Interviewer: Which surface of the target does the binder cover?

Designer: A patch of helices and an adjoining loop, with a mix of aromatic, aliphatic and polar side chains. The target is a Mycobacterium protein containing an antitoxin Xre/MbcA/ParS-like toxin-binding domain. All structures and binding effects here are computed, and none is measured.

Interviewer: The target sequence, possibly one domain of the protein, is: MGAAASQGGRVNLLGPGKQQIFDLAKQKMGDQVYQWLVTPQPQWEGMHNATPHGLLESGCPACLNAVLEQVEGMPDGD

The starting nanobody, numbered sequentially along the chain, is: EVQLVESGGGLVQAGGSLRLSCVASGIGADTPFLAWYRQPPGNERDWVATIYKDITEYADSVKGRFTVSRDNAKNTLYLQMNSLEPEDTATYYCWDEVNDIWGQGTLVTVSS

Folding the sequences together gives this model.
Amino acid sequence: MGAAASQGGRVNLLGPGKQQIFDLAKQKMGDQVYQWLVTPQPQWEGMHNATPHGLLESGCPACLNAVLEQVEGMPDGD
Amino acid sequence: EVQLVESGGGLVQAGGSLRLSCVASGIGADTPFLAWYRQPPGNERDWVATIYKDITEYADSVKGRFTVSRDNAKNTLYLQMNSLEPEDTATYYCWDEVNDIWGQGTLVTVSS
């Protein structure tokens, strides 16, 4: 499925694009989102610097979904 | 009201080096999250490198050849490009990811 995302001009065959994921994270975290973006996460060790930013910039659909799942699990902006 | 202006592009032979600059100006120009992108002729923009504070990240295609850095006193982002290949030919843009502001771009042409 990753090849289809790169060839079909569609970024989000499996979910929202990286901008949408960032916007949701910003809504939930406020300005703390910027530090989160560059904070390595143990579950992503070996993947794109292990950071949300590295995964989002990879273009890999599974990587985007992993970040989205983490963001969806965050408390809403309170 | 932040503006980004790239410079330093030009024609260079394969194996050569080039240093790009991106000067941020205007109110709020001390941005914490800056990136370089490139757009090869006829293609979409590709991420190249990002800097946040002292943390740098690179696309796999440029790791070991490109280095991003910045001089906060000058509000300037740099991209040092070494071991250039024809595939590096592109218009290079700097981008403020926080404010969604792009520069006008600087053309780099790598000839064989």

Every mutation is in the nanobody and is made on the running best. Take p.Glu57Ala in CDR2. What does that glutamate touch, and is the mutant an improvement or a regression?

Designer: The starting design has no reliable placement on the target, so the contacts of all its residues are unknown. The prediction is a regression. The mutant's placement is uncertain too, but simply trimming away this acidic side chain doesn't appear to help.

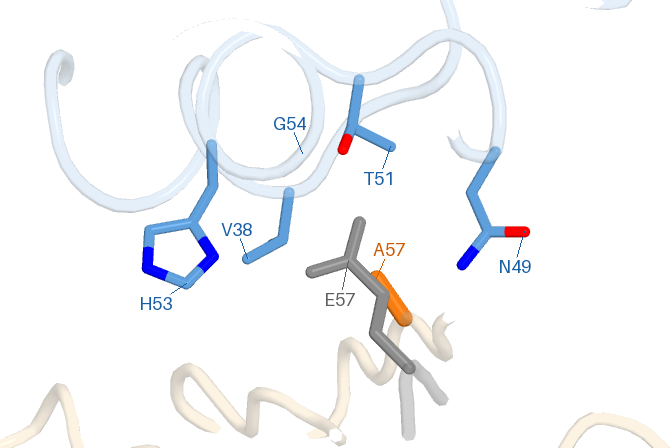
The p.Glu57Ala site near target Val38, Asn49 and Thr51, with the old side chain gray, the new one orange and target residues blue. Only one of the repeated predictions is pictured each time, with dashes for its possible hydrogen bonds; a bond that most other predictions lack is treated as absent in the text.

Interviewer: What is the expected binding outcome of p.Phe33Tyr, in CDR1?

Designer: Probably diminished binding. Tyrosine only adds a hydroxyl to the ring. That group can be costly to bury without a partner, but with no dependable pose this is a guess.

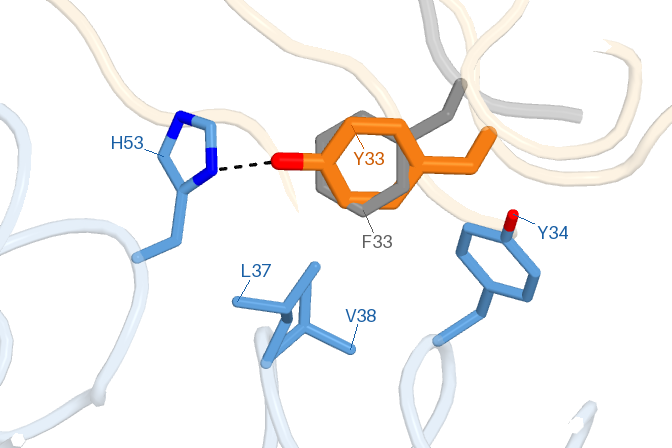
The p.Phe33Tyr site with target Tyr34, Leu37, Val38 and His53.

Interviewer: With p.Ile55Pro in CDR2, would binding suffer?

Designer: Yes, it is predicted to. Contacts remain uncertain. Proline restricts the backbone and removes an amide hydrogen, which this loop may tolerate poorly.

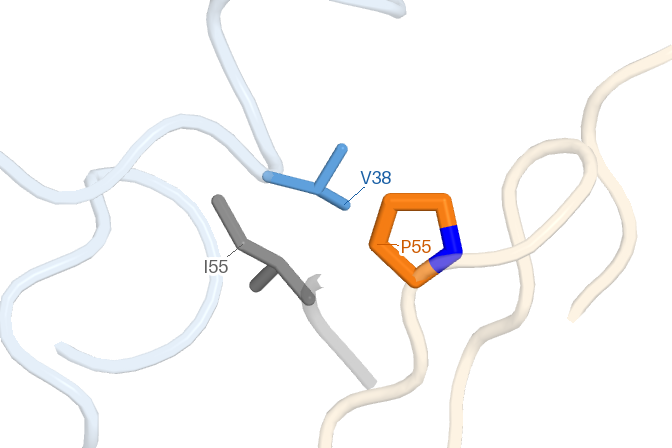
The p.Ile55Pro site with target Val38.

Interviewer: Is p.Tyr52Ala, also in CDR2, a step forward or back from the running best?

Designer: A predicted step back. Alanine gives up a broad aromatic surface that could rest against the target, though the model can't say where.

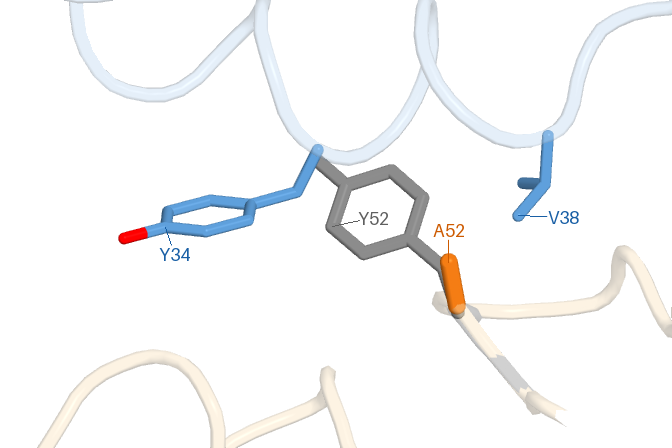
The p.Tyr52Ala site with target Tyr34 and Val38, the old binder overlaid on the new pose.

Interviewer: What should we expect from p.Val98Trp, in CDR3?

Designer: Probably weaker binding. Tryptophan is far bulkier than valine and may not fit, but neither design is placed well enough to show a clash.

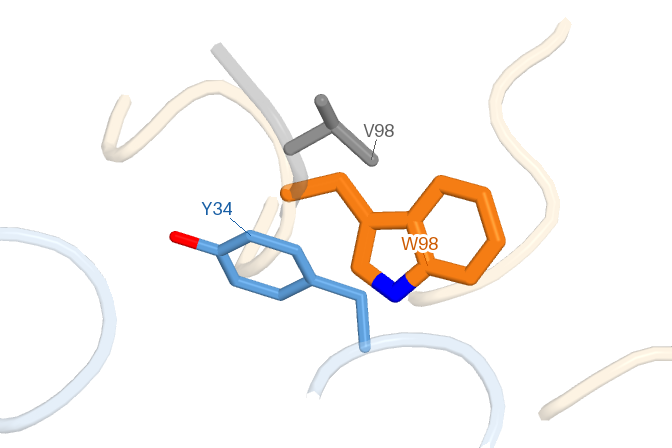
The p.Val98Trp site with target Tyr34.

Interviewer: Would p.Ile55Tyr hurt binding?

Designer: No, it is predicted to hold steady, so isoleucine stays. The pose is still unsettled. Since a large ring is tolerated, proline's trouble here may have more to do with the backbone than with side-chain size.

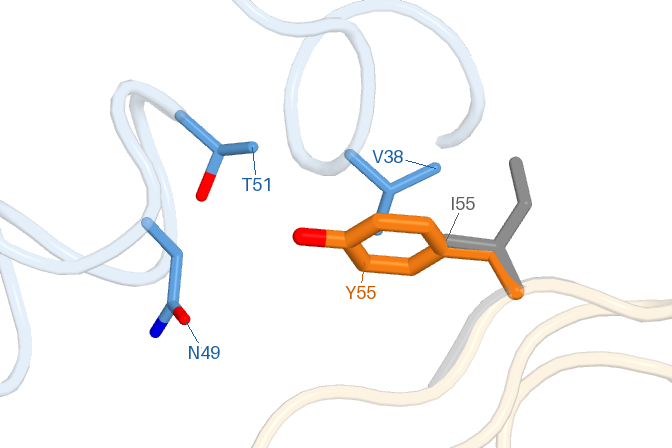
The p.Ile55Tyr site with target Val38, Asn49 and Thr51, the old binder overlaid on the new pose.

Interviewer: Is p.Phe33Glu an improvement or a regression?

Designer: A regression in the model, again without trustworthy contacts. Both substitutions at this position add polarity, so it may prefer a largely nonpolar side chain.

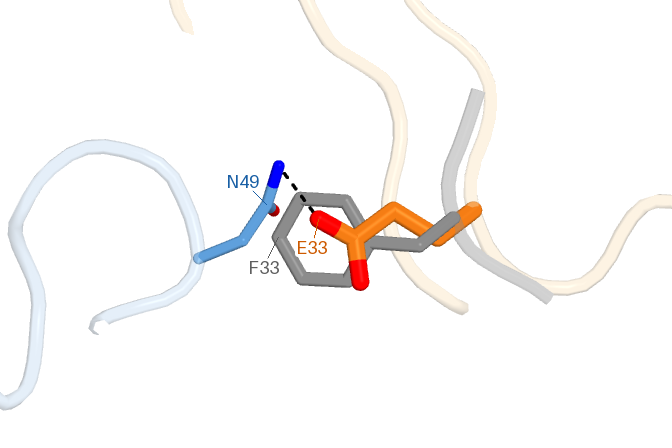
The p.Phe33Glu site with target Asn49, the old binder overlaid on the new pose.

Interviewer: What is the outlook for p.Tyr52Gly?

Designer: Reduced binding is expected, and the placement stays unclear. Glycine removes the ring just as alanine does, which suggests the tyrosine side chain contributes something.

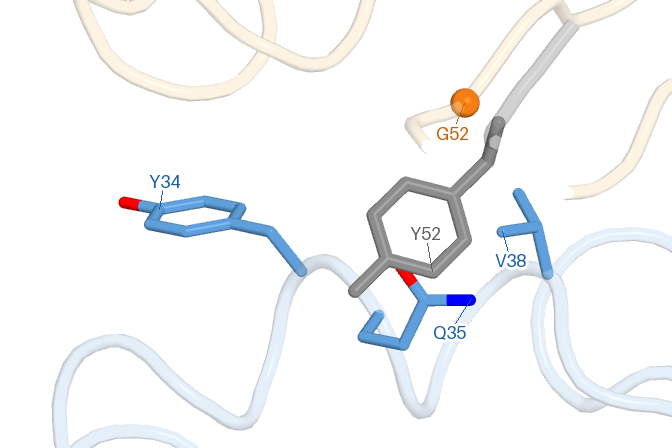
The p.Tyr52Gly site with target Tyr34, Gln35 and Val38.

Interviewer: Would binding suffer with p.Phe33Asn/p.Trp95His/p.Val98Phe, which changes CDR1 and CDR3 together?

Designer: Yes, according to the prediction. Two large nonpolar groups become smaller and more polar while a valine grows. With simultaneous changes and no credible pose, I can't single out a cause.

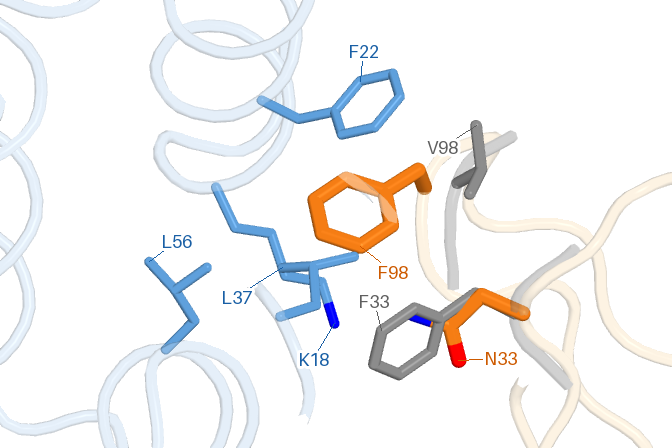
The p.Phe33Asn and p.Val98Phe sites with target Lys18, Phe22, Leu37 and Leu56, the old binder overlaid on the new pose.

Interviewer: Does p.Phe33Ile/p.Glu57Ala/p.Val98Phe gain or lose against the running best?

Designer: It is predicted to lose, and no contacts explain why. The alanine is unfavorable alone, but the other mutations may contribute too.

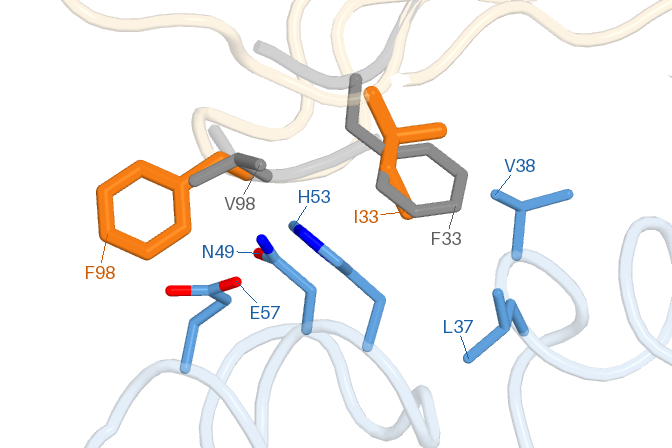
The p.Phe33Ile and p.Val98Phe sites with target Leu37, Val38, Asn49, His53 and Glu57, the old binder overlaid on the new pose.

Interviewer: What is the expected outcome of p.Val98Pro?

Designer: Probably unchanged binding, so valine stays. The pose is unresolved, but proline is close to valine in size, which fits the idea that this position prefers something compact.

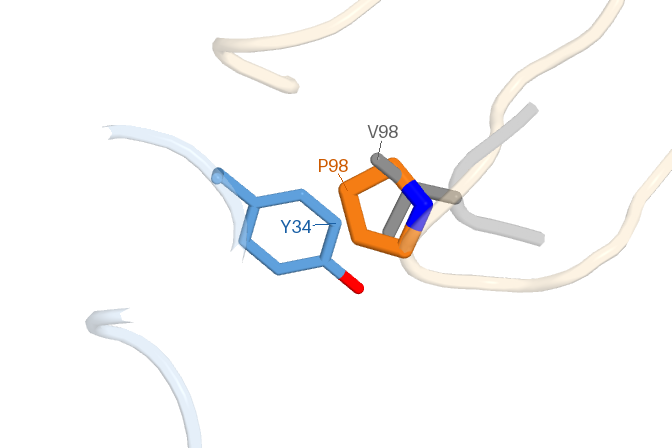
The p.Val98Pro site with target Tyr34.

Interviewer: Would p.Lys53Pro in CDR2 cost any binding?

Designer: Yes, the model expects a loss. It removes a positive charge and stiffens the loop, and without a reliable structure I can't separate those effects.

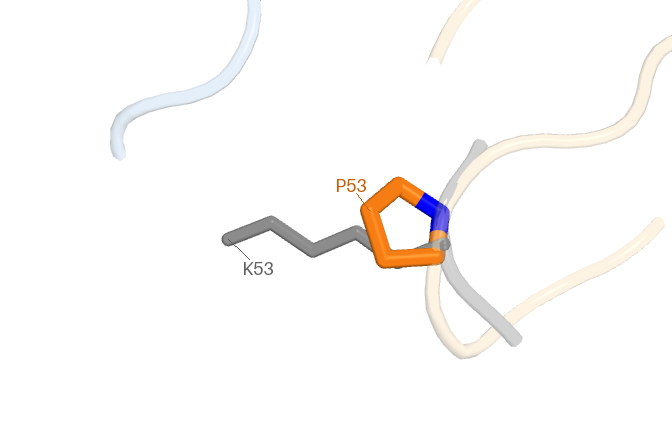
The p.Lys53Pro site, the old binder overlaid on the new pose, with no target residue near enough to draw.

Interviewer: The running best is still the starting design, with its contacts unknown. Is p.Glu57Gln an improvement or a regression?

Designer: A large predicted improvement, and it becomes the running best. The nanobody now settles into a well-defined pose. Its Gln57 lies against target Val38, Asn49 and Thr51, and hydrogen-bonds to that threonine.

Interviewer: Why would glutamine differ so much from glutamate and alanine?

Designer: It keeps glutamate's reach without the charge. Tucking a carboxylate among uncharged residues means stripping away its water with little in return. Alanine avoids that cost but is presumably too short to fill the space. My inference is that the site needs both neutrality and some bulk.

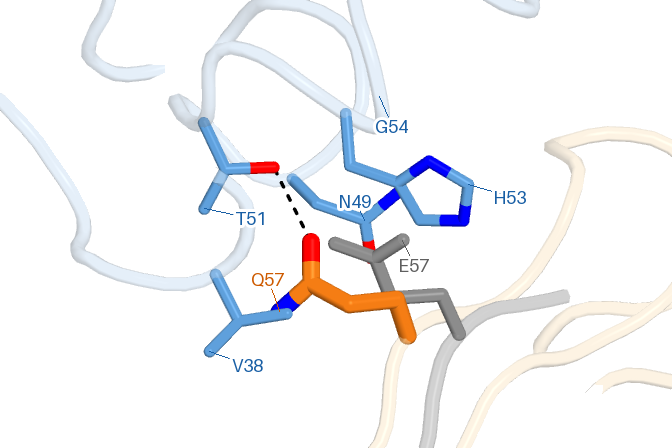
The p.Glu57Gln site with target Val38, Asn49, Thr51, His53 and Gly54.

Interviewer: In that pose, the nanobody's CDR3 residue Glu97 rests against target Phe22 and Tyr34. What is the expected outcome of p.Glu97Arg?

Designer: Probably improved binding, and the mutation is carried forward. Arg97 keeps those aromatic neighbors, reaches target Leu37 as well, and forms a salt bridge with the target's own Glu57. The long side chain likely suits the nonpolar surface, while the charge reversal puts a positive group near an acidic one. Either could account for the gain.

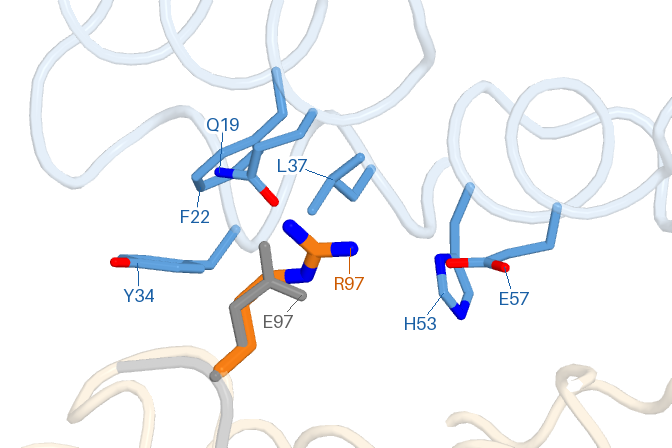
The p.Glu97Arg site with target Phe22, Tyr34, Leu37 and Glu57.

Interviewer: The nanobody's Ile55 leans on target Val38. Would binding suffer with p.Ile55Gln?

Designer: No, it should hold steady in the model, and isoleucine is retained. Glutamine still meets Val38 and adds a hydrogen bond to target Gln35. That bond may merely replace ones both amides would make with water, leaving no net benefit.

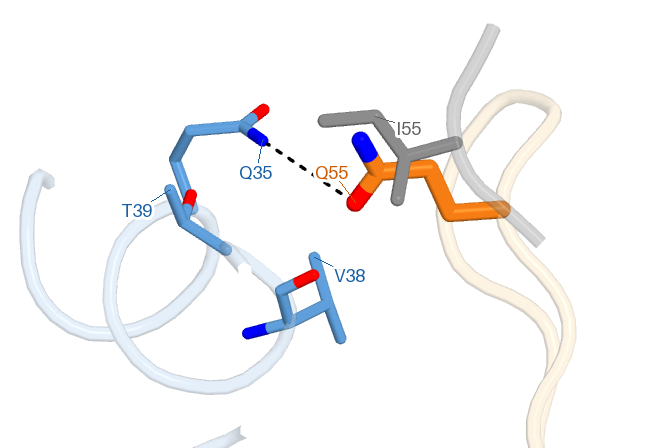
The p.Ile55Gln site with target Gln35, Val38 and Thr39.

Interviewer: Tyr58, in the nanobody's CDR2, makes a backbone hydrogen bond to target Asn49. Is p.Tyr58Lys better or worse than the running best?

Designer: Neither; it is predicted to perform on par and isn't adopted. Lysine keeps the same bond. A main-chain interaction can survive a very different side chain, which probably explains the indifference.

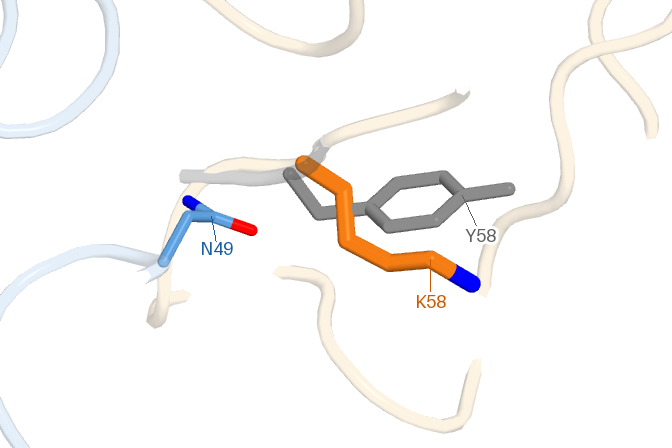
The p.Tyr58Lys site with target Asn49.

Interviewer: Consider p.Phe33Trp/p.Gln57Leu/p.Tyr58Lys. Beforehand, the nanobody's Phe33 sits against target Tyr34, Leu37, Val38 and His53. Its Gln57 touches Val38, Asn49 and Thr51, with the hydrogen bond to Thr51, and its Tyr58 has the backbone bond to Asn49. What outcome is expected?

Designer: Probably improved binding, and all three mutations enter the running best. Trp33 meets the same target residues as phenylalanine, with a larger ring system. Leu57 gives up the hydrogen bond but keeps its neighbors and adds target His53. Lys58 preserves the backbone bond. Elsewhere, the nanobody's Lys53 loses a hydrogen bond to target Gln35, and its Arg97 loses the salt bridge.

Interviewer: Which mutation is responsible?

Designer: I can't assign it. Lysine alone makes little predicted difference, which points toward tryptophan, leucine or the combination. Fuller nonpolar packing plausibly outweighs the lost polar contacts. Leucine also fits the idea of a neutral, reasonably bulky residue at nanobody position 57.

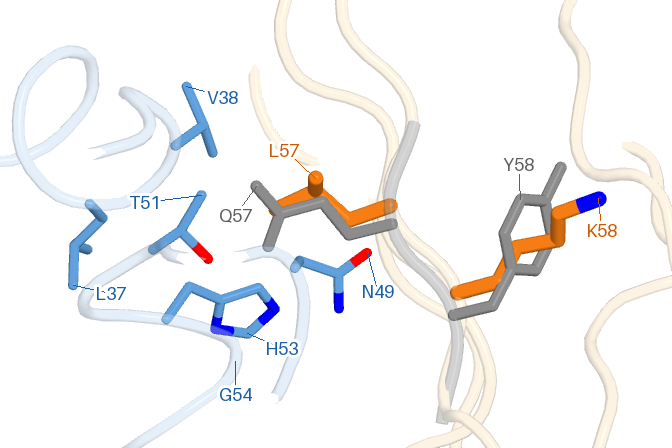
The p.Gln57Leu and p.Tyr58Lys sites with target Val38, Asn49, Thr51 and His53.

Interviewer: The nanobody's Ile55 still touches target Val38. Would p.Ile55Val weaken binding?

Designer: No, the prediction is about the same, so isoleucine remains. The shorter valine still reaches Val38, suggesting that the extra carbon adds little.

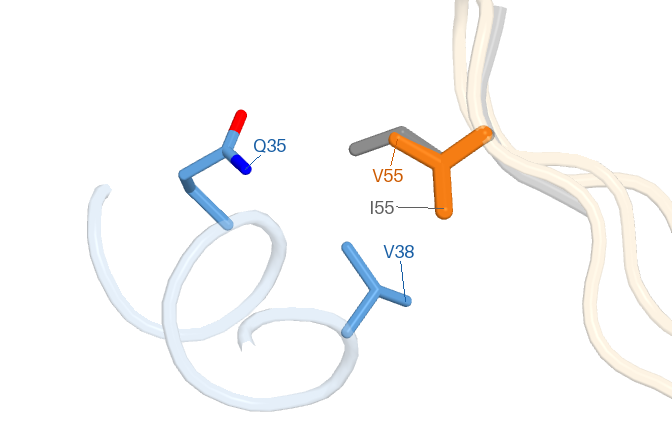
The p.Ile55Val site with target Gln35 and Val38.

Interviewer: Which design is best overall?

Designer: The one carrying p.Phe33Trp/p.Glu57Leu/p.Tyr58Lys/p.Glu97Arg relative to the start. Its predicted binding is far better, and its interface is modelled with confidence.

Its sequence is: EVQLVESGGGLVQAGGSLRLSCVASGIGADTPWLAWYRQPPGNERDWVATIYKDITLKADSVKGRFTVSRDNAKNTLYLQMNSLEPEDTATYYCWDRVNDIWGQGTLVTVSS

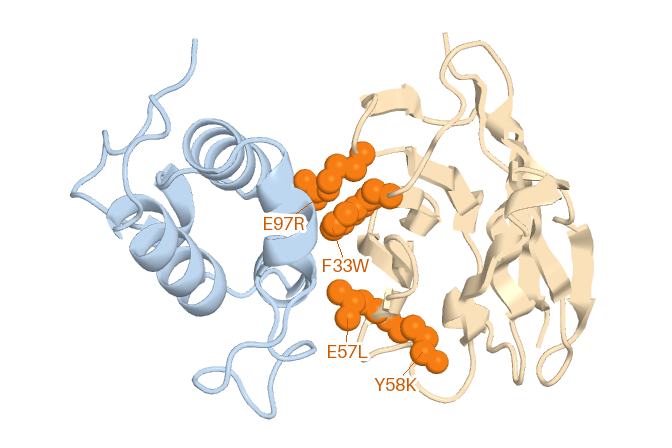
The whole final complex, with the target pale blue, the binder pale orange and side chains that differ from the start as orange spheres.

Interviewer: So what does this target want from a binder?

Designer: The predictions favor broad packing over the target's helical patch of Tyr34, Leu37, Val38 and His53. The nanobody covers it with a large aromatic at position 33, while its Tyr52 lies against target Tyr34, Gln35 and Val38. Most telling is nanobody position 57, beside target Val38, Asn49 and Thr51, where the preference is for an uncharged side chain of moderate size, such as glutamine or leucine. At nanobody position 97, arginine is favored over glutamate, lying along target Phe22, Tyr34 and Leu37 even without its salt bridge. The compact Val98 next to it also touches Tyr34.

Interviewer: And the polar contacts?

Designer: In the final model, the nanobody's Thr50 and framework Trp47 hydrogen-bond to target His53, its framework Tyr37 to target Glu57, and its framework Asp60 to target His48. None of those positions is varied, so their importance is untested. Nanobody position 58 makes its backbone bond to target Asn49 with either tyrosine or lysine, and position 55 accepts several side chains.

Interviewer: What should be avoided?

Designer: On the nanobody, the predictions argue against glutamate at 57 or 97, and against shrinking 57 to alanine. They also disfavor stripping the ring from 52, tyrosine or glutamate at 33, tryptophan at 98, and proline at 53 or 55, though those comparisons involve uncertain poses and carry less weight. Overall, they favor filling the target's nonpolar surface with well-sized side chains over collecting extra hydrogen bonds.